# Mutating a nanobody against bacterial adenylate kinase

The target is bacterial adenylate kinase: MRLILLGPPGVGKGTQGRRLSQVQGWALISTGEMLREAGTRGTPLGLEARRRMDAGQLVSDEIMIGLVRERTALDDASKGFVLDGFPRTVPQAEALDALLEERGQRLDAVVSLNAPETELVRRLSDRRECPVCKRAYNRGSSAPKNGAHCDDHPEVELKSRADDAPETVRERLKVYREQTAPLIDYYGRCGRLLEVTGLGEPDAVFRTMQEALAARQQDR

The starting nanobody, numbered sequentially like the target: QVQLVESGGGSVQAGGSLRLSCAASGSISSLYQMAWFRQAPGKGREGVAVINDYGEYEDAVKGRFTISQDNAKNTLYLQMNSLKPEDTAMYYCAANSLKDLIGPVLRPLLYSYWGQGTQVTVSS

Predicted complex (target, then binder):
Amino acid sequence: MRLILLGPPGVGKGTQGRRLSQVQGWALISTGEMLREAGTRGTPLGLEARRRMDAGQLVSDEIMIGLVRERTALDDASKGFVLDGFPRTVPQAEALDALLEERGQRLDAVVSLNAPETELVRRLSDRRECPVCKRAYNRGSSAPKNGAHCDDHPEVELKSRADDAPETVRERLKVYREQTAPLIDYYGRCGRLLEVTGLGEPDAVFRTMQEALAARQQDR
Amino acid sequence: QVQLVESGGGSVQAGGSLRLSCAASGSISSLYQMAWFRQAPGKGREGVAVINDYGEYEDAVKGRFTISQDNAKNTLYLQMNSLKPEDTAMYYCAANSLKDLIGPVLRPLLYSYWGQGTQVTVSS
């Protein structure tokens, strides 16, 4: 299947994307990783993207669309892929649709993971990490074995991240909603949007997502 | 813990240039967004430019200001050309570790680490 994965900070989007890749064999295509790896294959477009990023310049929509075109054409994406971080705008979504149509392909679903804001704020605010190894802990899903200390560094007290303060988290959620609202409308109108709860344990969320994807394949 | 220290501010005539530097130290390997903000007297802090995988500039400075970073990501720069009196402000370096957000991210509440600022004064 060819998917887009959407989800606010704290919903577990990265965990679910990695599991889809591992279980289904679909290539996980993160725009951040794609940009960081730009130029490593020596393509003219990849080298231009690297040059612009090294100069602190913006990567244009044309370059981003072209990088996605190159990445989705690789052999490891032939069985399907999961896009994370692209598209970010309706023009980019339209360009992706055109790119797939040129190949006789289509986007199968846009999976939108979601949870109530209060839960997302709680999850991120309750997150702790070891200042030495950066291992992350959360009371509800990956609690430390020794109370307030790192499992691997028992003398080291776990710390909250400055970026996980509730006020910062609410601003992160506001940015996410503003950025994604037009995309949600776009994909909702064309019948590709698939809402999936991010509430519960990661395994339960994954099963719910798999069931929703399976139901969509039967309808198509 | 991250510490940010700005330098390179000063006074310049309109049309002139300045280059600001921000030295980052401490646990900097986790940083993702590195940005310049500015605050004119009596106003709130406003974004100027950010460096991350995508980059972003405020419209008022596009073409005049350039953000850049050294390879070790220890030092953030702001090259400011064609300065105007309205560019007069205290300039702040700011950083966060938020990889989940892709512009617009020039919002002060997203940044947990701040320098003390360097003054830029542009006379007419």

Every structure and binding outcome here comes from computation, and none has been measured.

## 1. N96Y

How does the N96Y variant bind compared with the starting nanobody? It is predicted to bind more weakly. N96, in the binder's CDR3, only grazes the target's D163, and with tyrosine there the complex has no reliable pose. The bulky ring may not fit.

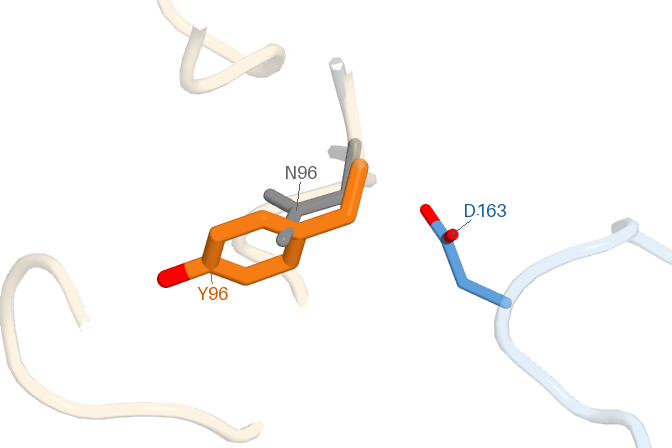
N96Y laid onto the earlier pose near D163, with the old side chain gray, the new one orange and target residues blue. The close-ups each come from a single predicted structure, whose polar contacts are dashed; the text counts only contacts that most of the models share.

## 2. I51P/G103L

Would I51P/G103L lose grip on the target? Yes, its predicted grip loosens. In CDR2, proline gives up I51's packing on the target's G56. In CDR3, L103 gains packing on the target's R88 and a backbone hydrogen bond to Q179, but the binder's L101 comes away from R172 and V175. Either mutation could be responsible, since both restrict the backbone.

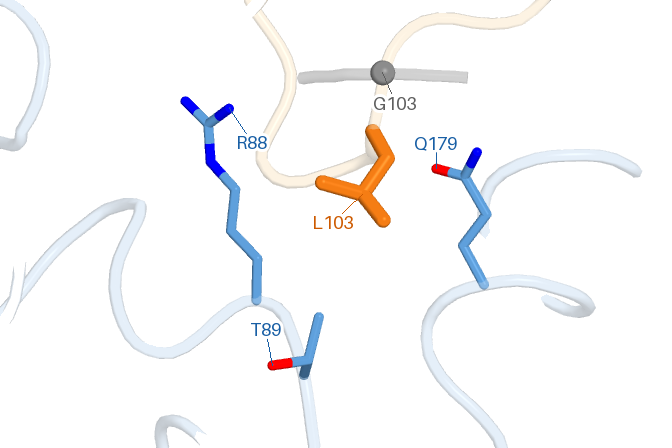
G103L beside the target's R88, T89 and Q179.

## 3. I102H

Is I102H better, worse or the same? Far better, by prediction, and it becomes the current lead. Like isoleucine, H102 in CDR3 packs against the target's R88, but it adds backbone hydrogen bonds to R88 and Q179.

CDR2 shifts too. Its Y54 leaves the target's M64 and forms a backbone-to-backbone hydrogen bond with V59, while its E56 gains packing on L58 and a salt bridge to R88. Histidine probably helps by seating both loops better.

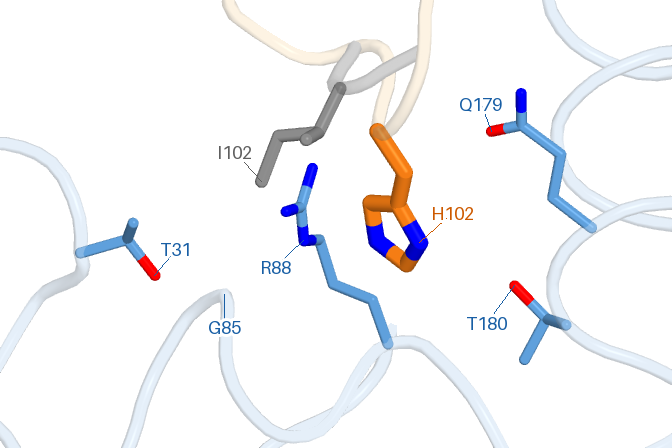
I102H among the target's T31, G85, R88, Q179 and T180.

## 4. N52D/D53S

Is binding impaired by N52D/D53S? No, it is predicted to improve, and this variant takes over as the current lead. Neither CDR2 residue has a lasting contact beforehand. Afterward, D52 brushes the target's R88 and S53 brushes M53. The binder's Y54 gains packing on R88 and its framework N71 hydrogen-bonds to the M53 backbone, though L109 loses a hydrogen bond to T168. Moving the negative charge toward R88 may help, but neither mutation is tested alone.

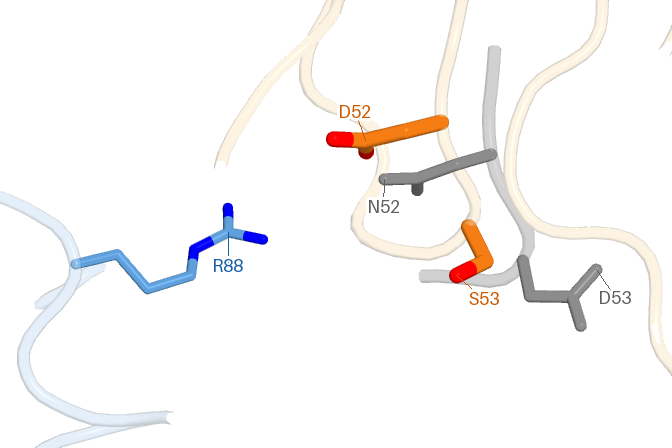
N52D/D53S with the target's R88.

## 5. I51V/L98P

How does I51V/L98P compare with the current lead? Its predicted binding is far weaker. V51 loses isoleucine's faint contact with the target's G56, while P98 in CDR3 still packs on D163 and R172, as leucine does. The binder's Y54 and E56 lose their respective holds on V59 and L58. Proline may distort CDR3, but the local contacts hardly explain so large a drop.

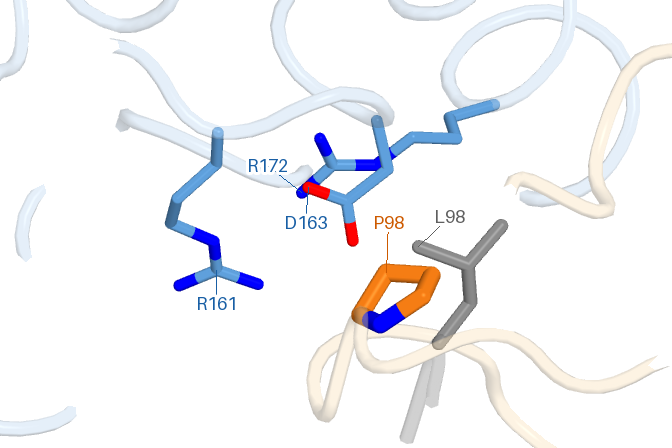
L98P near the target's R161, D163 and R172.

## 6. H102L/V105T

Would H102L/V105T loosen the grip? No, the predicted grip stays about the same, so the current lead stands. L102 keeps histidine's backbone hydrogen bonds and packing with the target's R88 and Q179, and also reaches T180. Those bonds evidently don't require histidine. Farther along CDR3, T105 only skims the target's V175, where valine packs. A gain and a loss may be cancelling.

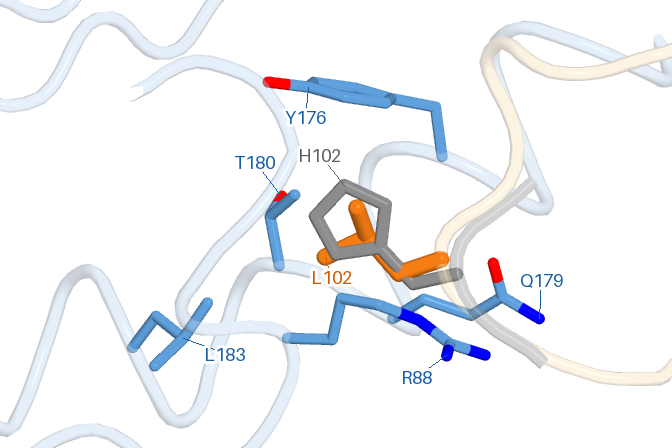
H102L amid the target's R88, Y176, Q179, T180 and L183.

## 7. E56Q

Is E56Q better, worse or the same? It is predicted to be worse. The binder's E56 packs on L58 in a target loop. Glutamine instead hydrogen-bonds to the backbone of V59, and the binder's Y54 loses its own bond to that residue. The mutation also removes a negative charge near the target's R88, which may add to the cost.

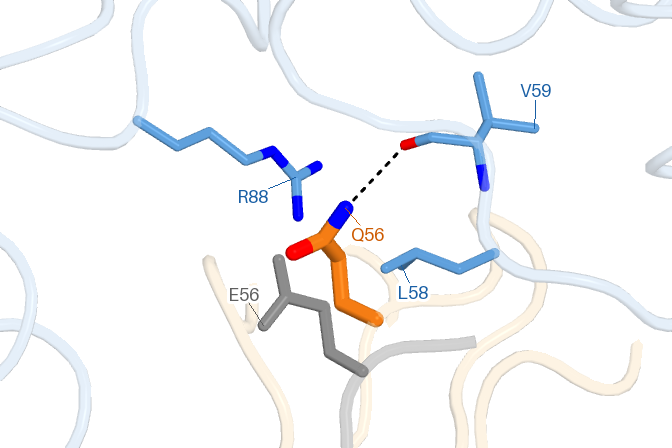
E56Q next to the target's L58, V59 and R88.

## 8. H102Y/L110H

Does H102Y/L110H impair binding? Yes, severely, according to the prediction. In the current lead, H102 holds the target's R88 and Q179, and L110 in CDR3 lies against E171, R172 and V175 on a target helix. The variant has no dependable pose. Tyrosine may be too large, histidine too polar to replace leucine, or both.

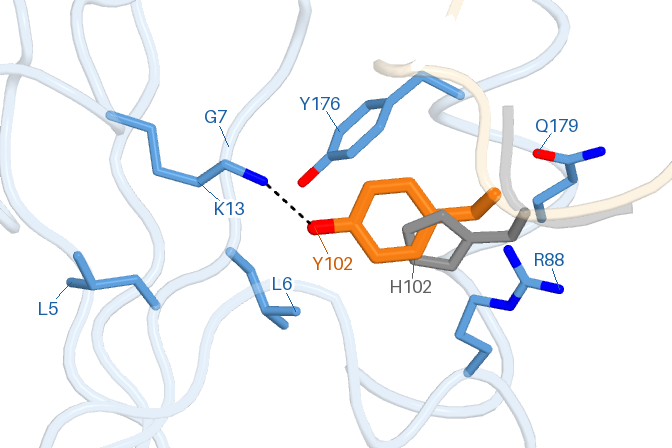
H102Y with target residues including K13, R88, Y176 and Q179.

## 9. I51V/L98W

How does I51V/L98W bind relative to the current lead? Far more weakly, in the model. I51 only grazes the target's G56 and L98 rests against D163 and R172, but the mutated binder cannot be placed reliably. Tryptophan could crowd that site. However, both poor results at position 98 include I51V, so the blame cannot be assigned.

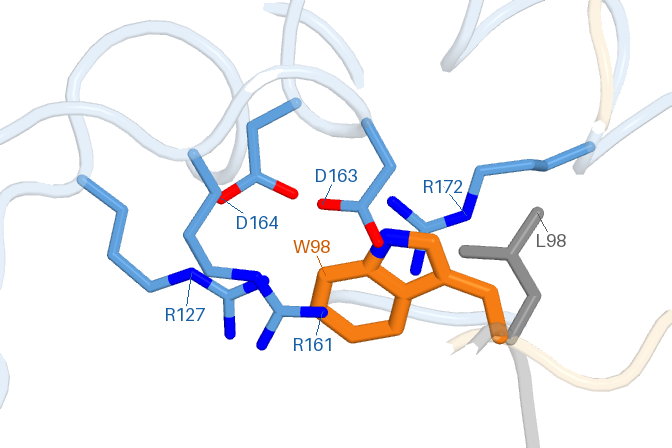
L98W laid onto the earlier pose near the target's R127, R161, D163, D164 and R172.

## 10. V105T

Would V105T by itself lose grip? Yes, the computed grip loosens. Valine packs on the target's V175, whereas threonine makes only glancing contact with V175 and Q179. The binder's Y54 and E56 also lose their contacts with V59 and L58. Threonine is similar in size to valine, so its hydroxyl likely suits this hydrophobic spot poorly. The result suggests that H102L compensates for this mutation in variant 6.

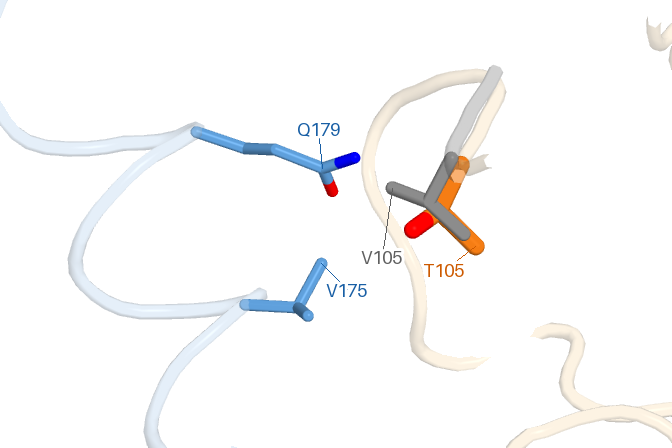
V105T beside the target's V175 and Q179.

## 11. L101Q

Is L101Q better, worse or the same? Worse, the prediction says. This CDR3 mutation trades packing on the target's V175 for a hydrogen bond to the R172 backbone. The binder's D100 comes off P9, and the CDR2 contacts of Y54 with V59 and E56 with L58 go too. The new bond apparently cannot repay the lost hydrophobic contact.

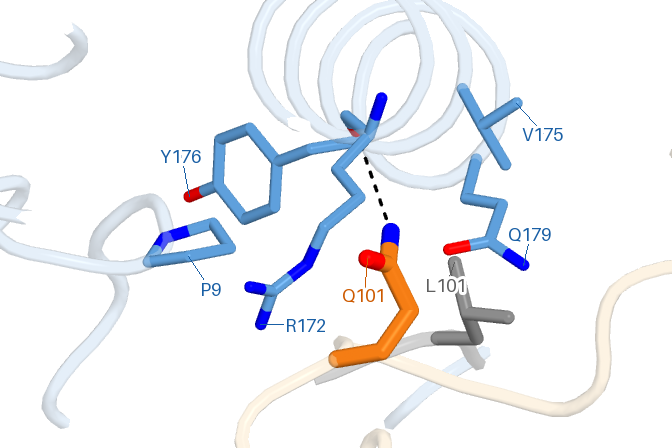
L101Q among the target's P9, R172, V175, Y176 and Q179.

## 12. R107H

Is binding impaired by R107H? Yes, predicted binding falls sharply. R107 in CDR3 packs on the target's E171 and V175 and forms salt bridges with E171 and E178, despite the positive K174 nearby. With histidine, no trustworthy pose emerges. Shorter and mostly neutral, it probably cannot span these glutamates.

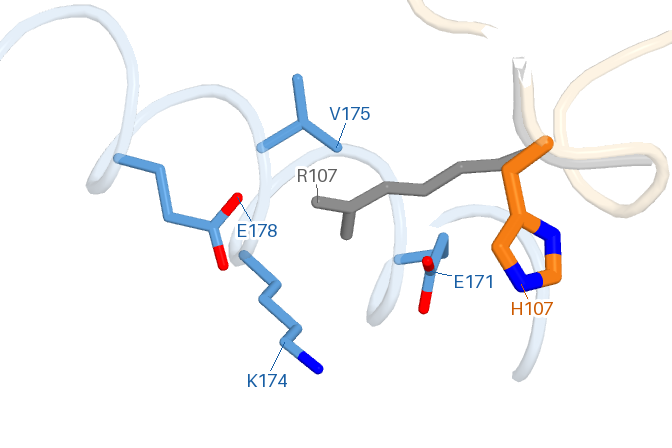
R107H laid onto the earlier pose beside the target's E171, K174, V175 and E178.

## 13. H102F

How does H102F compare with the current lead? It is predicted to bind more weakly. F102 preserves histidine's contacts with the target's R88 and Q179 and adds packing on T180. Elsewhere, the binder's L109 regains its bond to T168, but Y54 leaves T31 and N71 loses its bond to M53. The larger ring may fit locally while nudging the rest of the binder out of place.

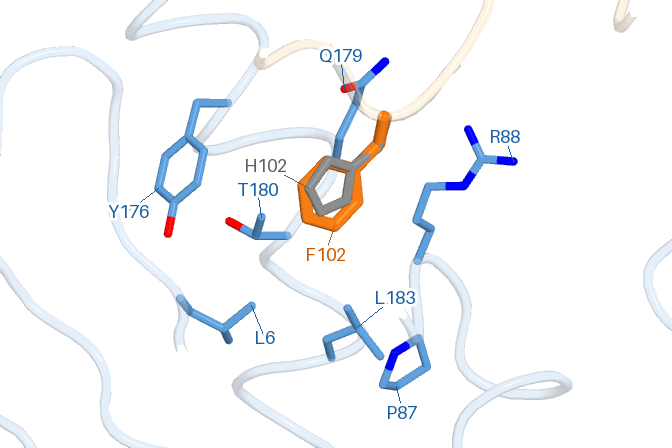
H102F with target residues including R88, Y176, Q179, T180 and L183.

## 14. Y32W/D100N

Would Y32W/D100N lose grip? Yes, its predicted grip is far looser. Y32 in CDR1 hydrogen-bonds to the target's R88, while D100 in CDR3 packs on P9 and forms a salt bridge with R172. The variant has no reliable pose. Tryptophan lacks the hydroxyl and asparagine lacks the charge, so either could disturb an arginine contact.

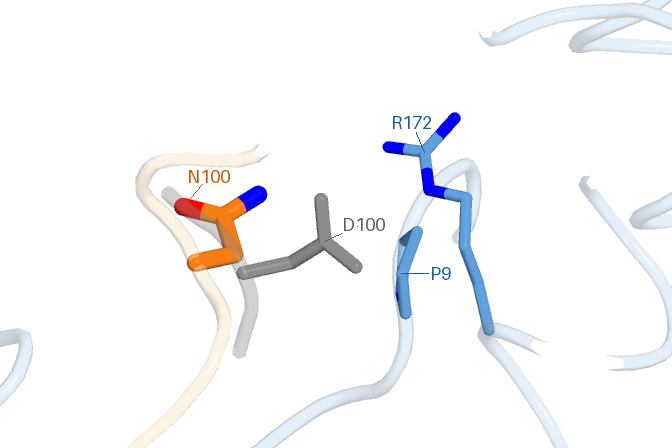
D100N near the target's P9 and R172.

## 15. Y54H/L101N

Is Y54H/L101N better, worse or the same? The model puts it as worse. H54 retains tyrosine's packing on the target's T31, L35 and R88 but loses the backbone bond to V59. N101 contacts G85 instead of V175, and the binder's L110 also leaves V175. This echoes L101Q, though Y54H may contribute.

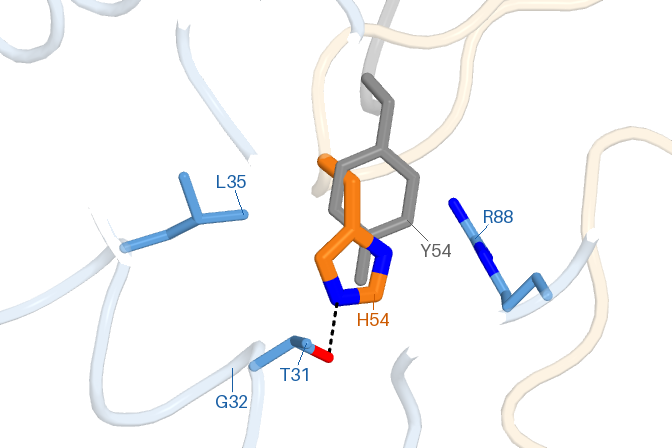
Y54H beside the target's T31, G32, L35 and R88.

## 16. K99R/H102L

Does K99R/H102L impair binding? No, predicted binding improves, making this the current lead. Neither lysine nor arginine at CDR3 position 99 has a persistent target contact. L102 keeps the backbone hydrogen bonds to the target's R88 and Q179, and its packing shifts from R88 and Q179 to Q179 and T180. A helpful leucine would fit variants 6 and 10, but an indirect effect of K99R remains possible.

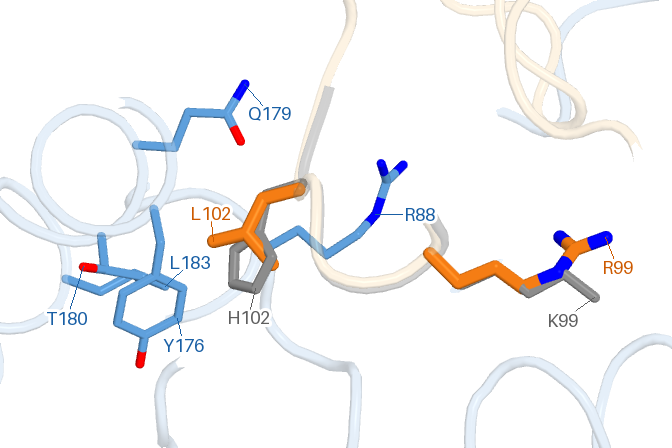
K99R/H102L with the target's R88, Y176, Q179, T180 and L183.

## What this target wants

The best design carries N52D/D53S/K99R/I102L and is predicted to bind far better than the start, in a confidently modelled pose.

Its sequence is: QVQLVESGGGSVQAGGSLRLSCAASGSISSLYQMAWFRQAPGKGREGVAVIDSYGEYEDAVKGRFTISQDNAKNTLYLQMNSLKPEDTAMYYCAANSLRDLLGPVLRPLLYSYWGQGTQVTVSS

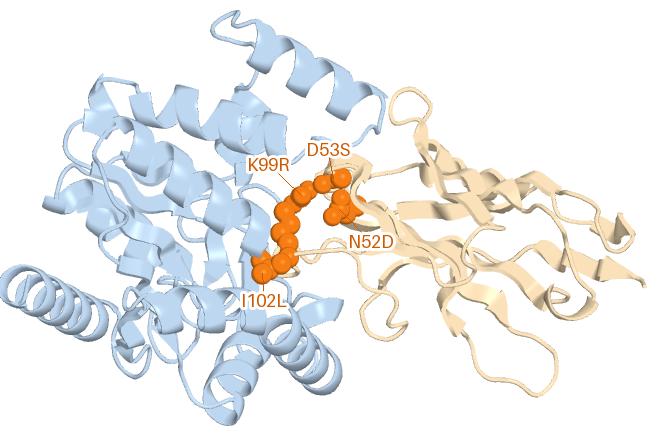
The final complex, with the target pale blue, the binder pale orange and side chains that differ from the start as orange spheres.

The predictions favor a CDR3 that covers the target's V175 with hydrophobic side chains: L101, V105 and L110, with L109 farther along the helix. Around that patch they favor complementary charges, with the binder's R107 meeting E171 and E178, and its D100 meeting R172 beside L98. At position 102, leucine or histidine supports backbone hydrogen bonds to the target's R88 and Q179. Isoleucine and phenylalanine fare worse there.

In CDR2, the predictions favor acidic D52 and E56, both of which form salt bridges with the target's R88 in the final model. They also favor keeping Y54 against T31 and L35 with its backbone bond to V59, a bond that several weaker variants lose.

The clearest things to avoid are polar replacements at 101 or 105, loss of charge at 56 or 107, and large aromatic rings at 96 or 102. Mutations at 32, 51, 54, 98, 100, 103 and 110 fare poorly only in pairs, so their individual costs remain uncertain.